# Substitutions in a minibinder against a ubiquitin-like protein

The target was a ubiquitin-like protein from Neoptera.

Target sequence: MVCRPIPSDKINLRLILVSGKTEEFLFSATESAGEIAQHVFDNWPEDWAEEAVAKAEILRLIYQGRFLHSNVTLGALGLPFGRTTVMHLVPRENLPEPNSQDQRQKSKGGSSSCCSTSCSIL

Starting minibinder sequence: SFSARARNYLNFFRRFAEQVGPENLGDLRELYEIILERLRREGEEEAMRRLRELYEEALRRFQ

Backbone model:
């Protein structure tokens, strides 16, 4: 059995989706998790059509039981050249809004105004 | 019996949970919530219950 050779100056990522589908991509050590997510989004495999996402920013990489920050490079992770590293790719479509402004939506659960003035004085 | 899609979600979570360390329990919760919502949208209530069991089991390893 002949394996596909991996260039000695590249890192081969085998990405696994939540569905279990996999694909392999080659990257340099200078590419960050965010750039990798953008590349995969732009080169979305045909077999992954059912998993398509609306934009690259939804995609998060997981390595060794943690989400990677978008600016972390493969070189910073110390990954071996010329070898395959497995990562998971997760679409994070249900992220909450950023914490810059919270909207109190719970006040309309059955109408807090039904709780009239006596509730608000305490 | 779960659908094939639900089984894949559960397998994905289980593999992540096996790798997570105590310093990354926040990431475990985050992935749990992502998968739970996908199962909810797909009407997979039995798989949702199994996912909660897997999550609780993983947390017990750190008690």
């Amino acid at each position: 059995m002949v394996c596909r050779p991996i260039p000695s100056d590249k890192i081969n990522l085998r990405l696994i989706l939540v569905s279990g589908k996999t694909e392999e991509f080659l990257f340099s050590a200078t590419e960050s998790a965010g750039e990798i997510a953008q590349h995969v989004f732009d080169n979305w495999p045909e077999d992954w059509a059912e998993e398509a996402v609306a934009k690259a920013e939804i995609l998060r990489l997981i390595y060794q039981g943690r989400f990677l920050h978008s600016n972390v490079t493969l070189g910073a992770l110390g990954l071996p050249f010329g070898r395959t590293t497995v990562m998971h790719l997760v679409p994070r479509e249900n992220l909450p809004e950023p914490n810059s402004q919270d909207q109190r939506q719970k006040s309309k659960g059955g109408s807090s105004s039904c709780c009239s003035t006596s509730c608000s004085i305490l | 019996s779960f659908s094939a899609r639900a089984r894949n979600y559960l397998n994905f979570f289980r593999r992540f949970a096996e790798q997570v360390g105590p310093e990354n329990l926040g990431d475990l919760r985050e992935l749990y919530e992502i998968i739970l919502e996908r199962l909810r949208r797909e009407g997979e209530e039995e798989a949702m219950r199994r996912l909660r069991e897997l999550y609780e089991e993983a947390l017990r390893r750190f008690q």

All structures, and all judgments of whether binding rose, fell or held steady, were computed rather than measured.

## Step 1: E33R

E33R, in the binder's second helix, was predicted to leave binding about the same. Glu33 had only grazed target Asn94, and Arg33 made no steady contact, which may explain why charge reversal was tolerated. The starting design remained the reference.

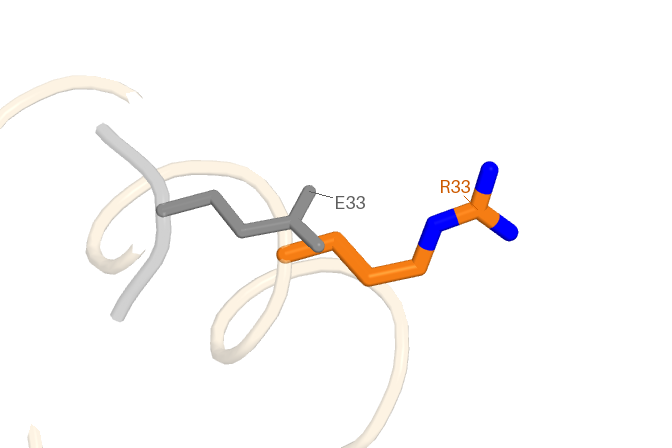
E33R, with the old side chain in gray and the new in orange; target residues, blue in other close-ups, are too distant to be drawn. The close-ups each come from a single predicted structure, whose polar contacts are dashed; the discussion ignores those that don't recur across predictions.

## Step 2: I35V

With I35V in helix 2, the design was predicted to bind better and became the reference. Neither side chain touched the target steadily. Elsewhere, binder Gln19 gained contact with target Gln64, and binder Leu31 exchanged target Val90 for Ile62. The smaller valine may have acted indirectly, by changing how the helices settled.

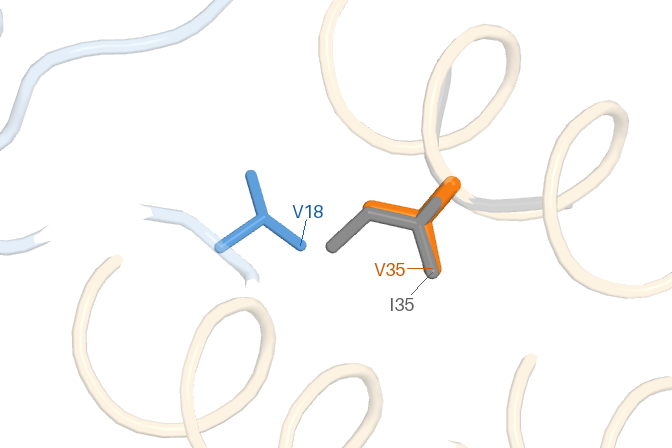
I35V, shown with target Val18.

## Step 3: R5Y/N24D

The R5Y/N24D variant was predicted to bind much worse. In the reference, Arg5 in helix 1 lightly touched target Glu50, and Asn24 in the binder's loop lay against target Arg66. The variant could not be placed reliably, and this step alone could not separate the two substitutions.

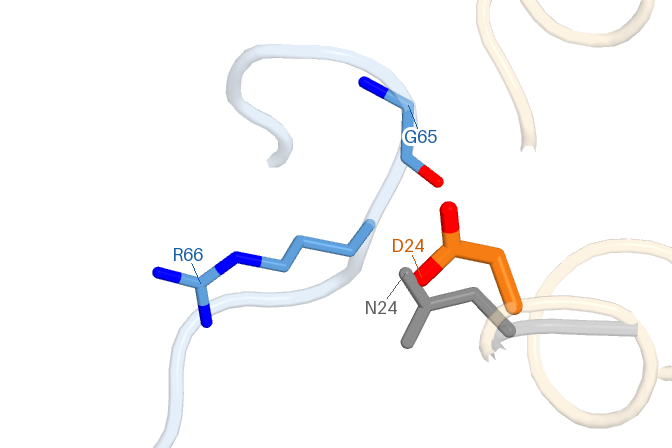
N24D with target Gly65 and Arg66, the variant overlaid on the earlier design's pose.

## Step 4: N8H

N8H, in helix 1, gave a design predicted to bind much worse. Asn8 had hydrogen-bonded to the backbone of target Ser19. His8 still touched that serine but lacked the bond, suggesting that the ring could not reproduce the amide's geometry. Renewed contact between binder Leu31 and target Val90 did not compensate.

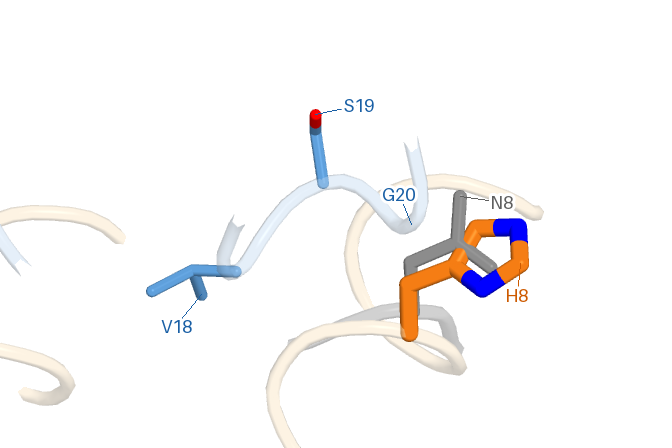
N8H beside target Val18, Ser19 and Gly20.

## Step 5: V20A

After V20A, in the binder's loop, predicted binding was much worse. Valine and alanine both only brushed target Gly65, so direct contacts explained little. Binder Leu31 lost contact with target Ile62, possibly because the larger valine had helped to position the helices.

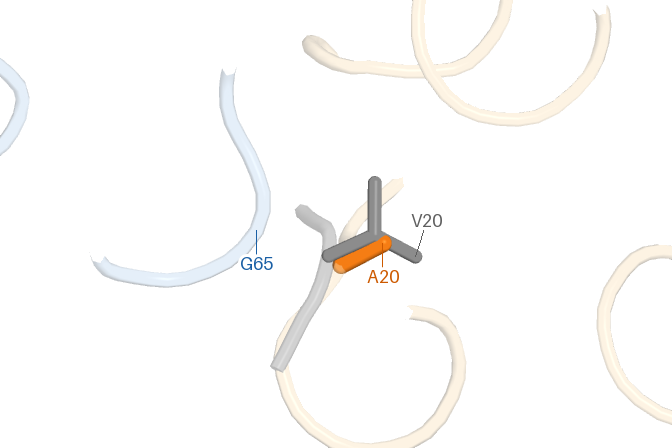
V20A near target Gly65, with the old binder overlaid on the new pose.

## Step 6: D27E

The helix 2 variant D27E was predicted to bind much worse. Asp27 had rested against target Phe67 and hydrogen-bonded to its backbone, whereas the variant had no dependable bound structure. Glutamate keeps the charge but adds a methylene group, so charge alone seemed insufficient here.

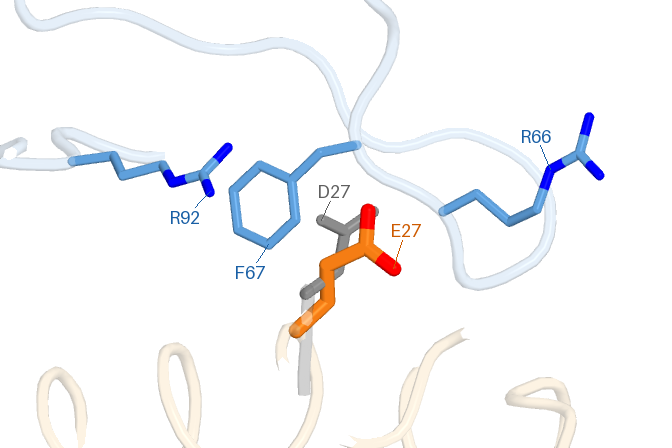
D27E with target Arg66, Phe67 and Arg92.

## Step 7: R38M

With R38M in helix 2, the design was predicted to bind much worse. Arg38 had made marginal contact with target Pro91, and Met38 made equally marginal contact with target Val18. Binder Phe12 and Leu31 lost their contacts with target Leu17 and Ile62, respectively, suggesting that removing the charged side chain disturbed the wider fit.

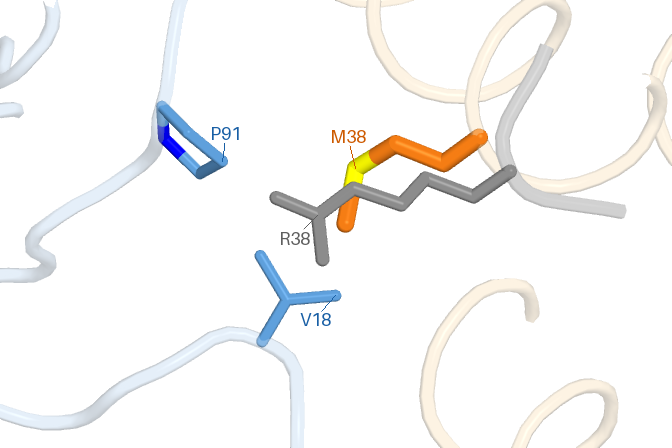
R38M with target Val18 and Pro91.

## Step 8: E30W/E33L

E30W/E33L, both in helix 2, made predicted binding much worse. Trp30 kept the contacts of Glu30 with target Phe67 and Arg92 and reached Glu97 and Pro98, but could not form the salt bridge to Arg92. Leu33 skimmed target Leu95, where Glu33 had no steady partner.

Binder Tyr9 gained contact with target Ser19, while binder Phe12 and Leu31 both parted from target Ile62. The added contacts apparently did not offset the lost charge pairing and packing, although neither substitution was tested alone.

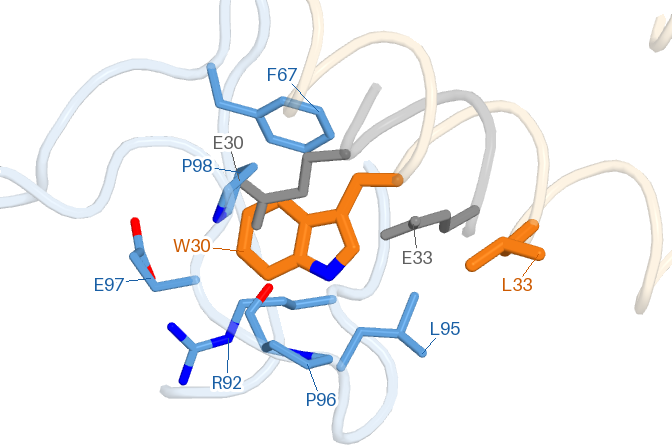
E30W/E33L with target Phe67, Arg92, Leu95, Pro96, Glu97 and Pro98.

## Step 9: N8P

The N8P variant was predicted to bind much worse. Pro8 only grazed target Val18, and the hydrogen bond to target Ser19 disappeared, as it had with histidine. Binder Gln19 and Leu31 also separated from target Gln64 and Ile62. Proline lacks a backbone amide hydrogen and may additionally have distorted helix 1.

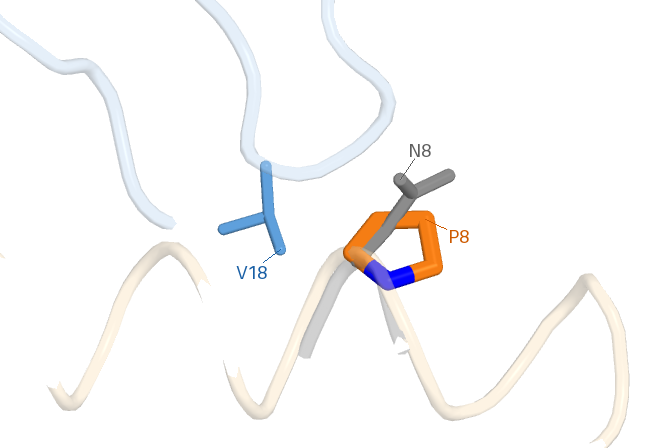
N8P near target Val18, with the old binder overlaid on the new pose.

## Step 10: N24E/L31Y

N24E/L31Y yielded a design predicted to bind much worse. Binder Asn24 had contacted target Arg66, and binder Leu31 target Ile62, but no reliable arrangement emerged for the variant. Tyrosine may have been too bulky or polar for the hydrophobic surface around Ile62, though the loop substitution could equally have been responsible.

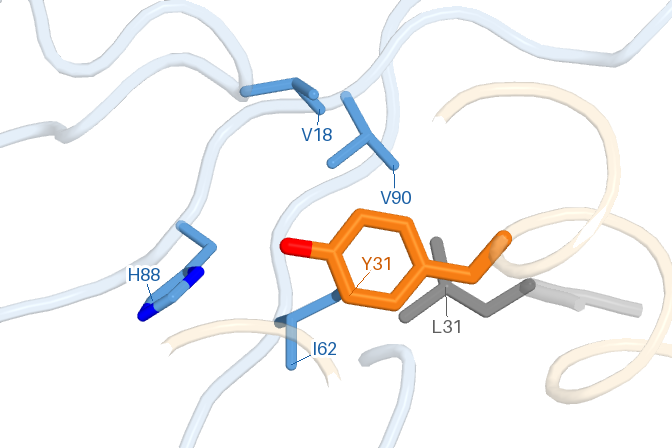
L31Y with target Val18, Ile62, His88 and Val90.

## Step 11: E33D

With E33D, the design was predicted to bind worse. Unlike Glu33, Asp33 packed against target Leu95, but binder Asn8, Gln19 and Leu31 lost packing with target Ser19, Gln64 and Ile62, respectively. Aspartate favors helices less than glutamate or arginine does, which could explain why it was harmful where E33R had been neutral.

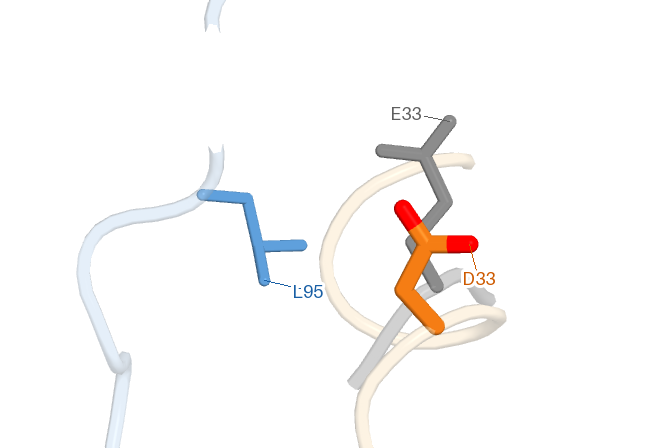
E33D beside target Leu95.

## Step 12: N24D

N24D on its own was predicted to make binding much worse. Asn24 had lain against target Arg66, and the variant could not be positioned with confidence. This substitution was therefore sufficient for a loss like that in step 3. Although an acid near arginine might look attractive, every variant with one at position 24 fared poorly, suggesting that the loop preferred the neutral amide.

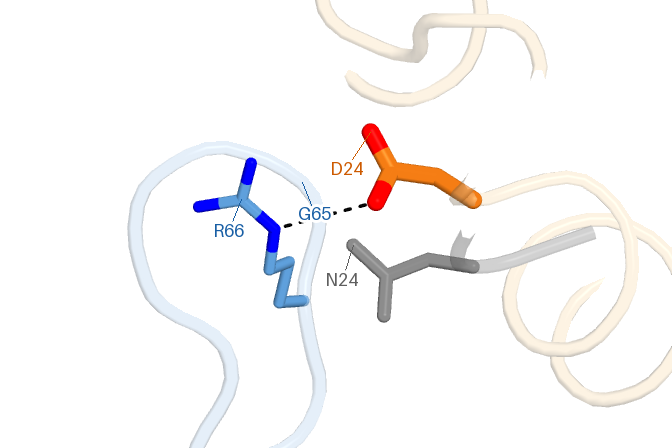
N24D beside target Gly65 and Arg66.

## Step 13: F12G/V20I

The F12G/V20I variant was predicted to bind much worse, and its placement was uncertain. Phe12, in helix 1, had nestled among target Leu17, Val18, Ile62, His88 and Val90, whereas binder Val20 scarcely reached target Gly65. Removing the ring from this largely hydrophobic patch was the likelier cause, but its effect was not isolated.

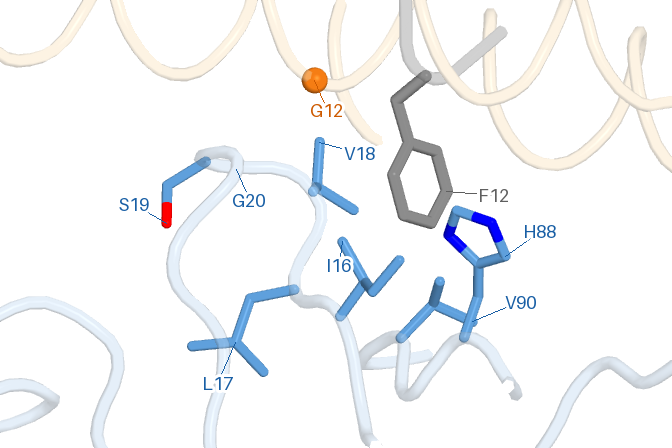
F12G with target Ile16, Leu17, Val18, Ser19, Gly20, His88 and Val90.

## Step 14: D27L

After D27L, the design was predicted to bind much worse, with no trustworthy model of the complex. A leucine side chain cannot make the hydrogen bond that Asp27 formed with the backbone of target Phe67. Together with D27E, this pointed to a need for a short polar side chain.

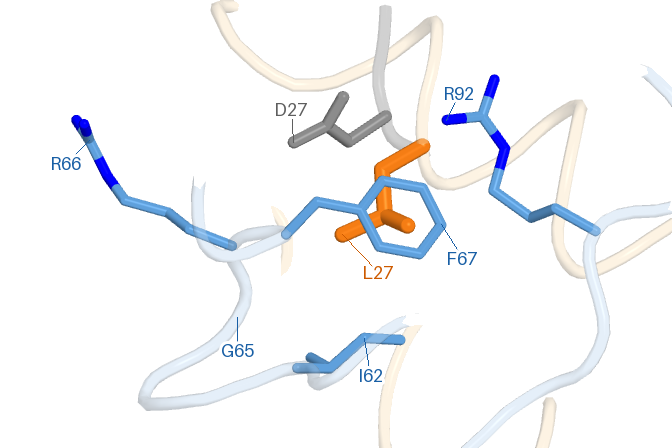
D27L with target Ile62, Gly65, Arg66, Phe67 and Arg92.

## Step 15: F16M/E37R

The F16M/E37R variant was predicted to bind better and became the reference. In helix 1, Met16 retained the contacts of Phe16 with target Ile62, Gly65 and Arg66 and added Phe67. In helix 2, Arg37 reached target Asn94, whereas Glu37 had no steady contact. Binder Arg15 also came against target His88. Flexible methionine may have fitted the surface more closely, but either substitution could have supplied the gain.

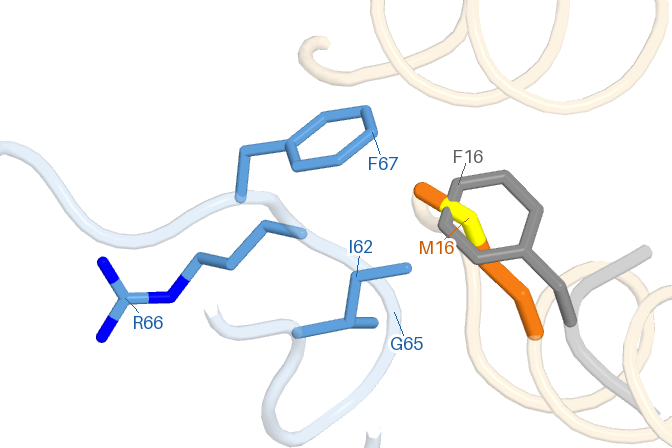
F16M with target Ile62, Gly65, Arg66 and Phe67.

## Step 16: R15S

With R15S in helix 1, the design was predicted to bind much better and became the reference. Arg15 had packed against target His88, which Ser15 hardly touched, while binder Phe12 gained contact with target Leu89. Removing a long, charged neighbor may have let the phenylalanine seat more fully on the target's strands.

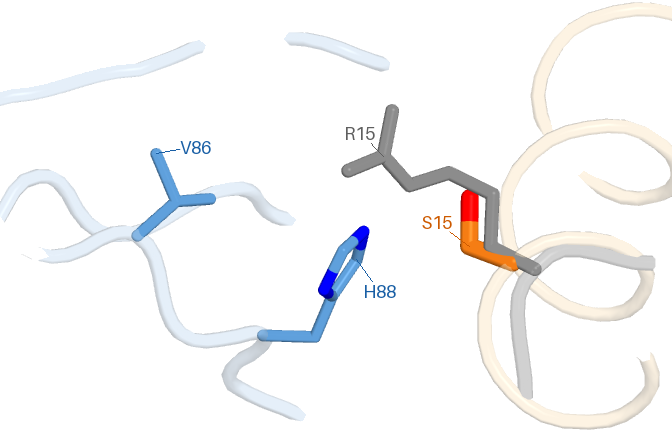
R15S with target Val86 and His88.

## Step 17: F12M/R41P

F12M/R41P gave a design predicted to bind much worse. Met12 kept contact with target Val18, His88 and Val90 but lost Leu17, Ile62 and Leu89. In helix 2, Arg41 had brushed target Glu93, while Pro41 had no steady partner. Binder Leu31 also lost target Val90. Poorer filling of the hydrophobic patch and helix disruption by proline were both plausible causes.

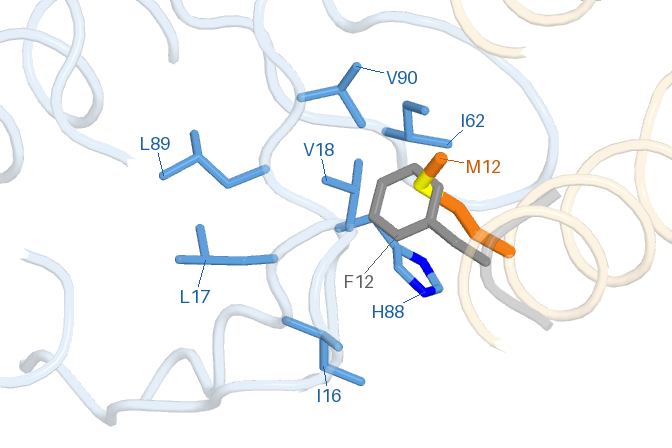
F12M with target Ile16, Leu17, Val18, Ile62, His88, Leu89 and Val90.

## Step 18: R38K

The R38K variant was predicted to bind about as well as the reference and was not carried forward. By this stage, Arg38 formed salt bridges with target Glu51 and Glu93, whereas Lys38 lay against target Val18. Those particular bridges thus appeared dispensable. Given the earlier loss with methionine, positive charge may have mattered more than an exact pairing.

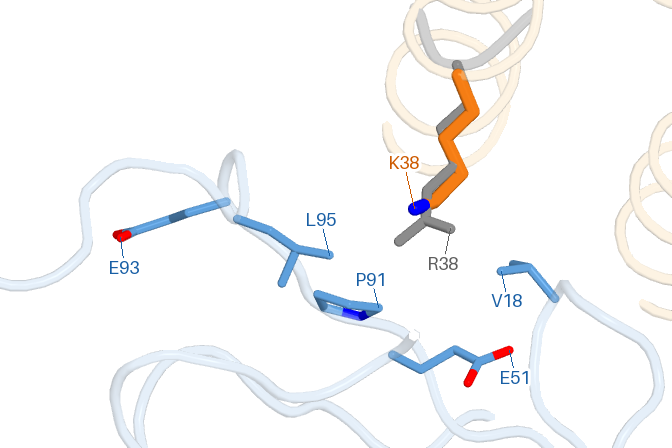
R38K with target Val18, Glu51, Pro91, Glu93 and Leu95.

## Final design: R15S/F16M/I35V/E37R

The best design was the reference from step 16, carrying R15S/F16M/I35V/E37R. It was predicted to bind much better than the starting design, and its interface was modelled with confidence.

Final sequence: SFSARARNYLNFFRSMAEQVGPENLGDLRELYEIVLRRLRREGEEEAMRRLRELYEEALRRFQ

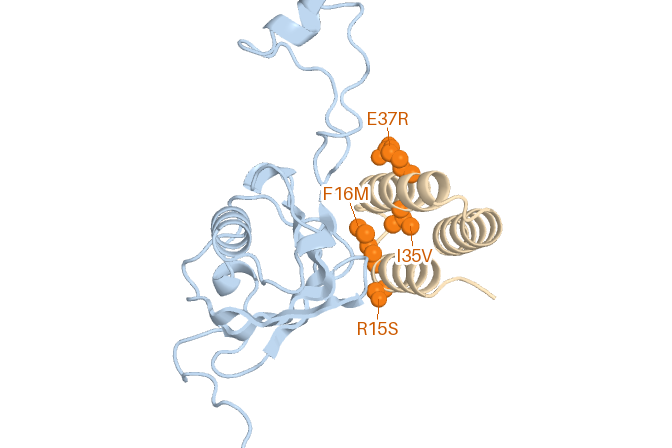
The final complex, with the target in pale blue, the binder in pale orange and side chains differing from the start as orange spheres.

## What the target wanted from a binder

The predictions favored a hydrophobic center: an aromatic ring at binder position 12 against target Leu17, Val18, Ile62, His88, Leu89 and Val90, supported by nonpolar Met16 and Leu31. Contact between binder Leu31 and target Ile62 was lost in several poorer variants. Smaller side chains were preferred at positions 15 (serine) and 35 (valine), despite making little direct contact.

Around that center, the favored binder kept Asn8 and Asp27 for hydrogen bonds to the backbones of target Ser19 and Phe67, neutral Asn24 beside target Arg66, acidic Glu30 paired with target Arg60 and Arg92, and a basic residue at position 38.

The predictions argued against an acid at binder position 24, histidine or proline at 8, a longer or nonpolar side chain at 27, alanine at 20, aspartate at 33 and methionine at 38. Replacements of Phe12, Glu30 and Leu31, and proline at 41, also appeared unfavorable, although that evidence came only from paired substitutions.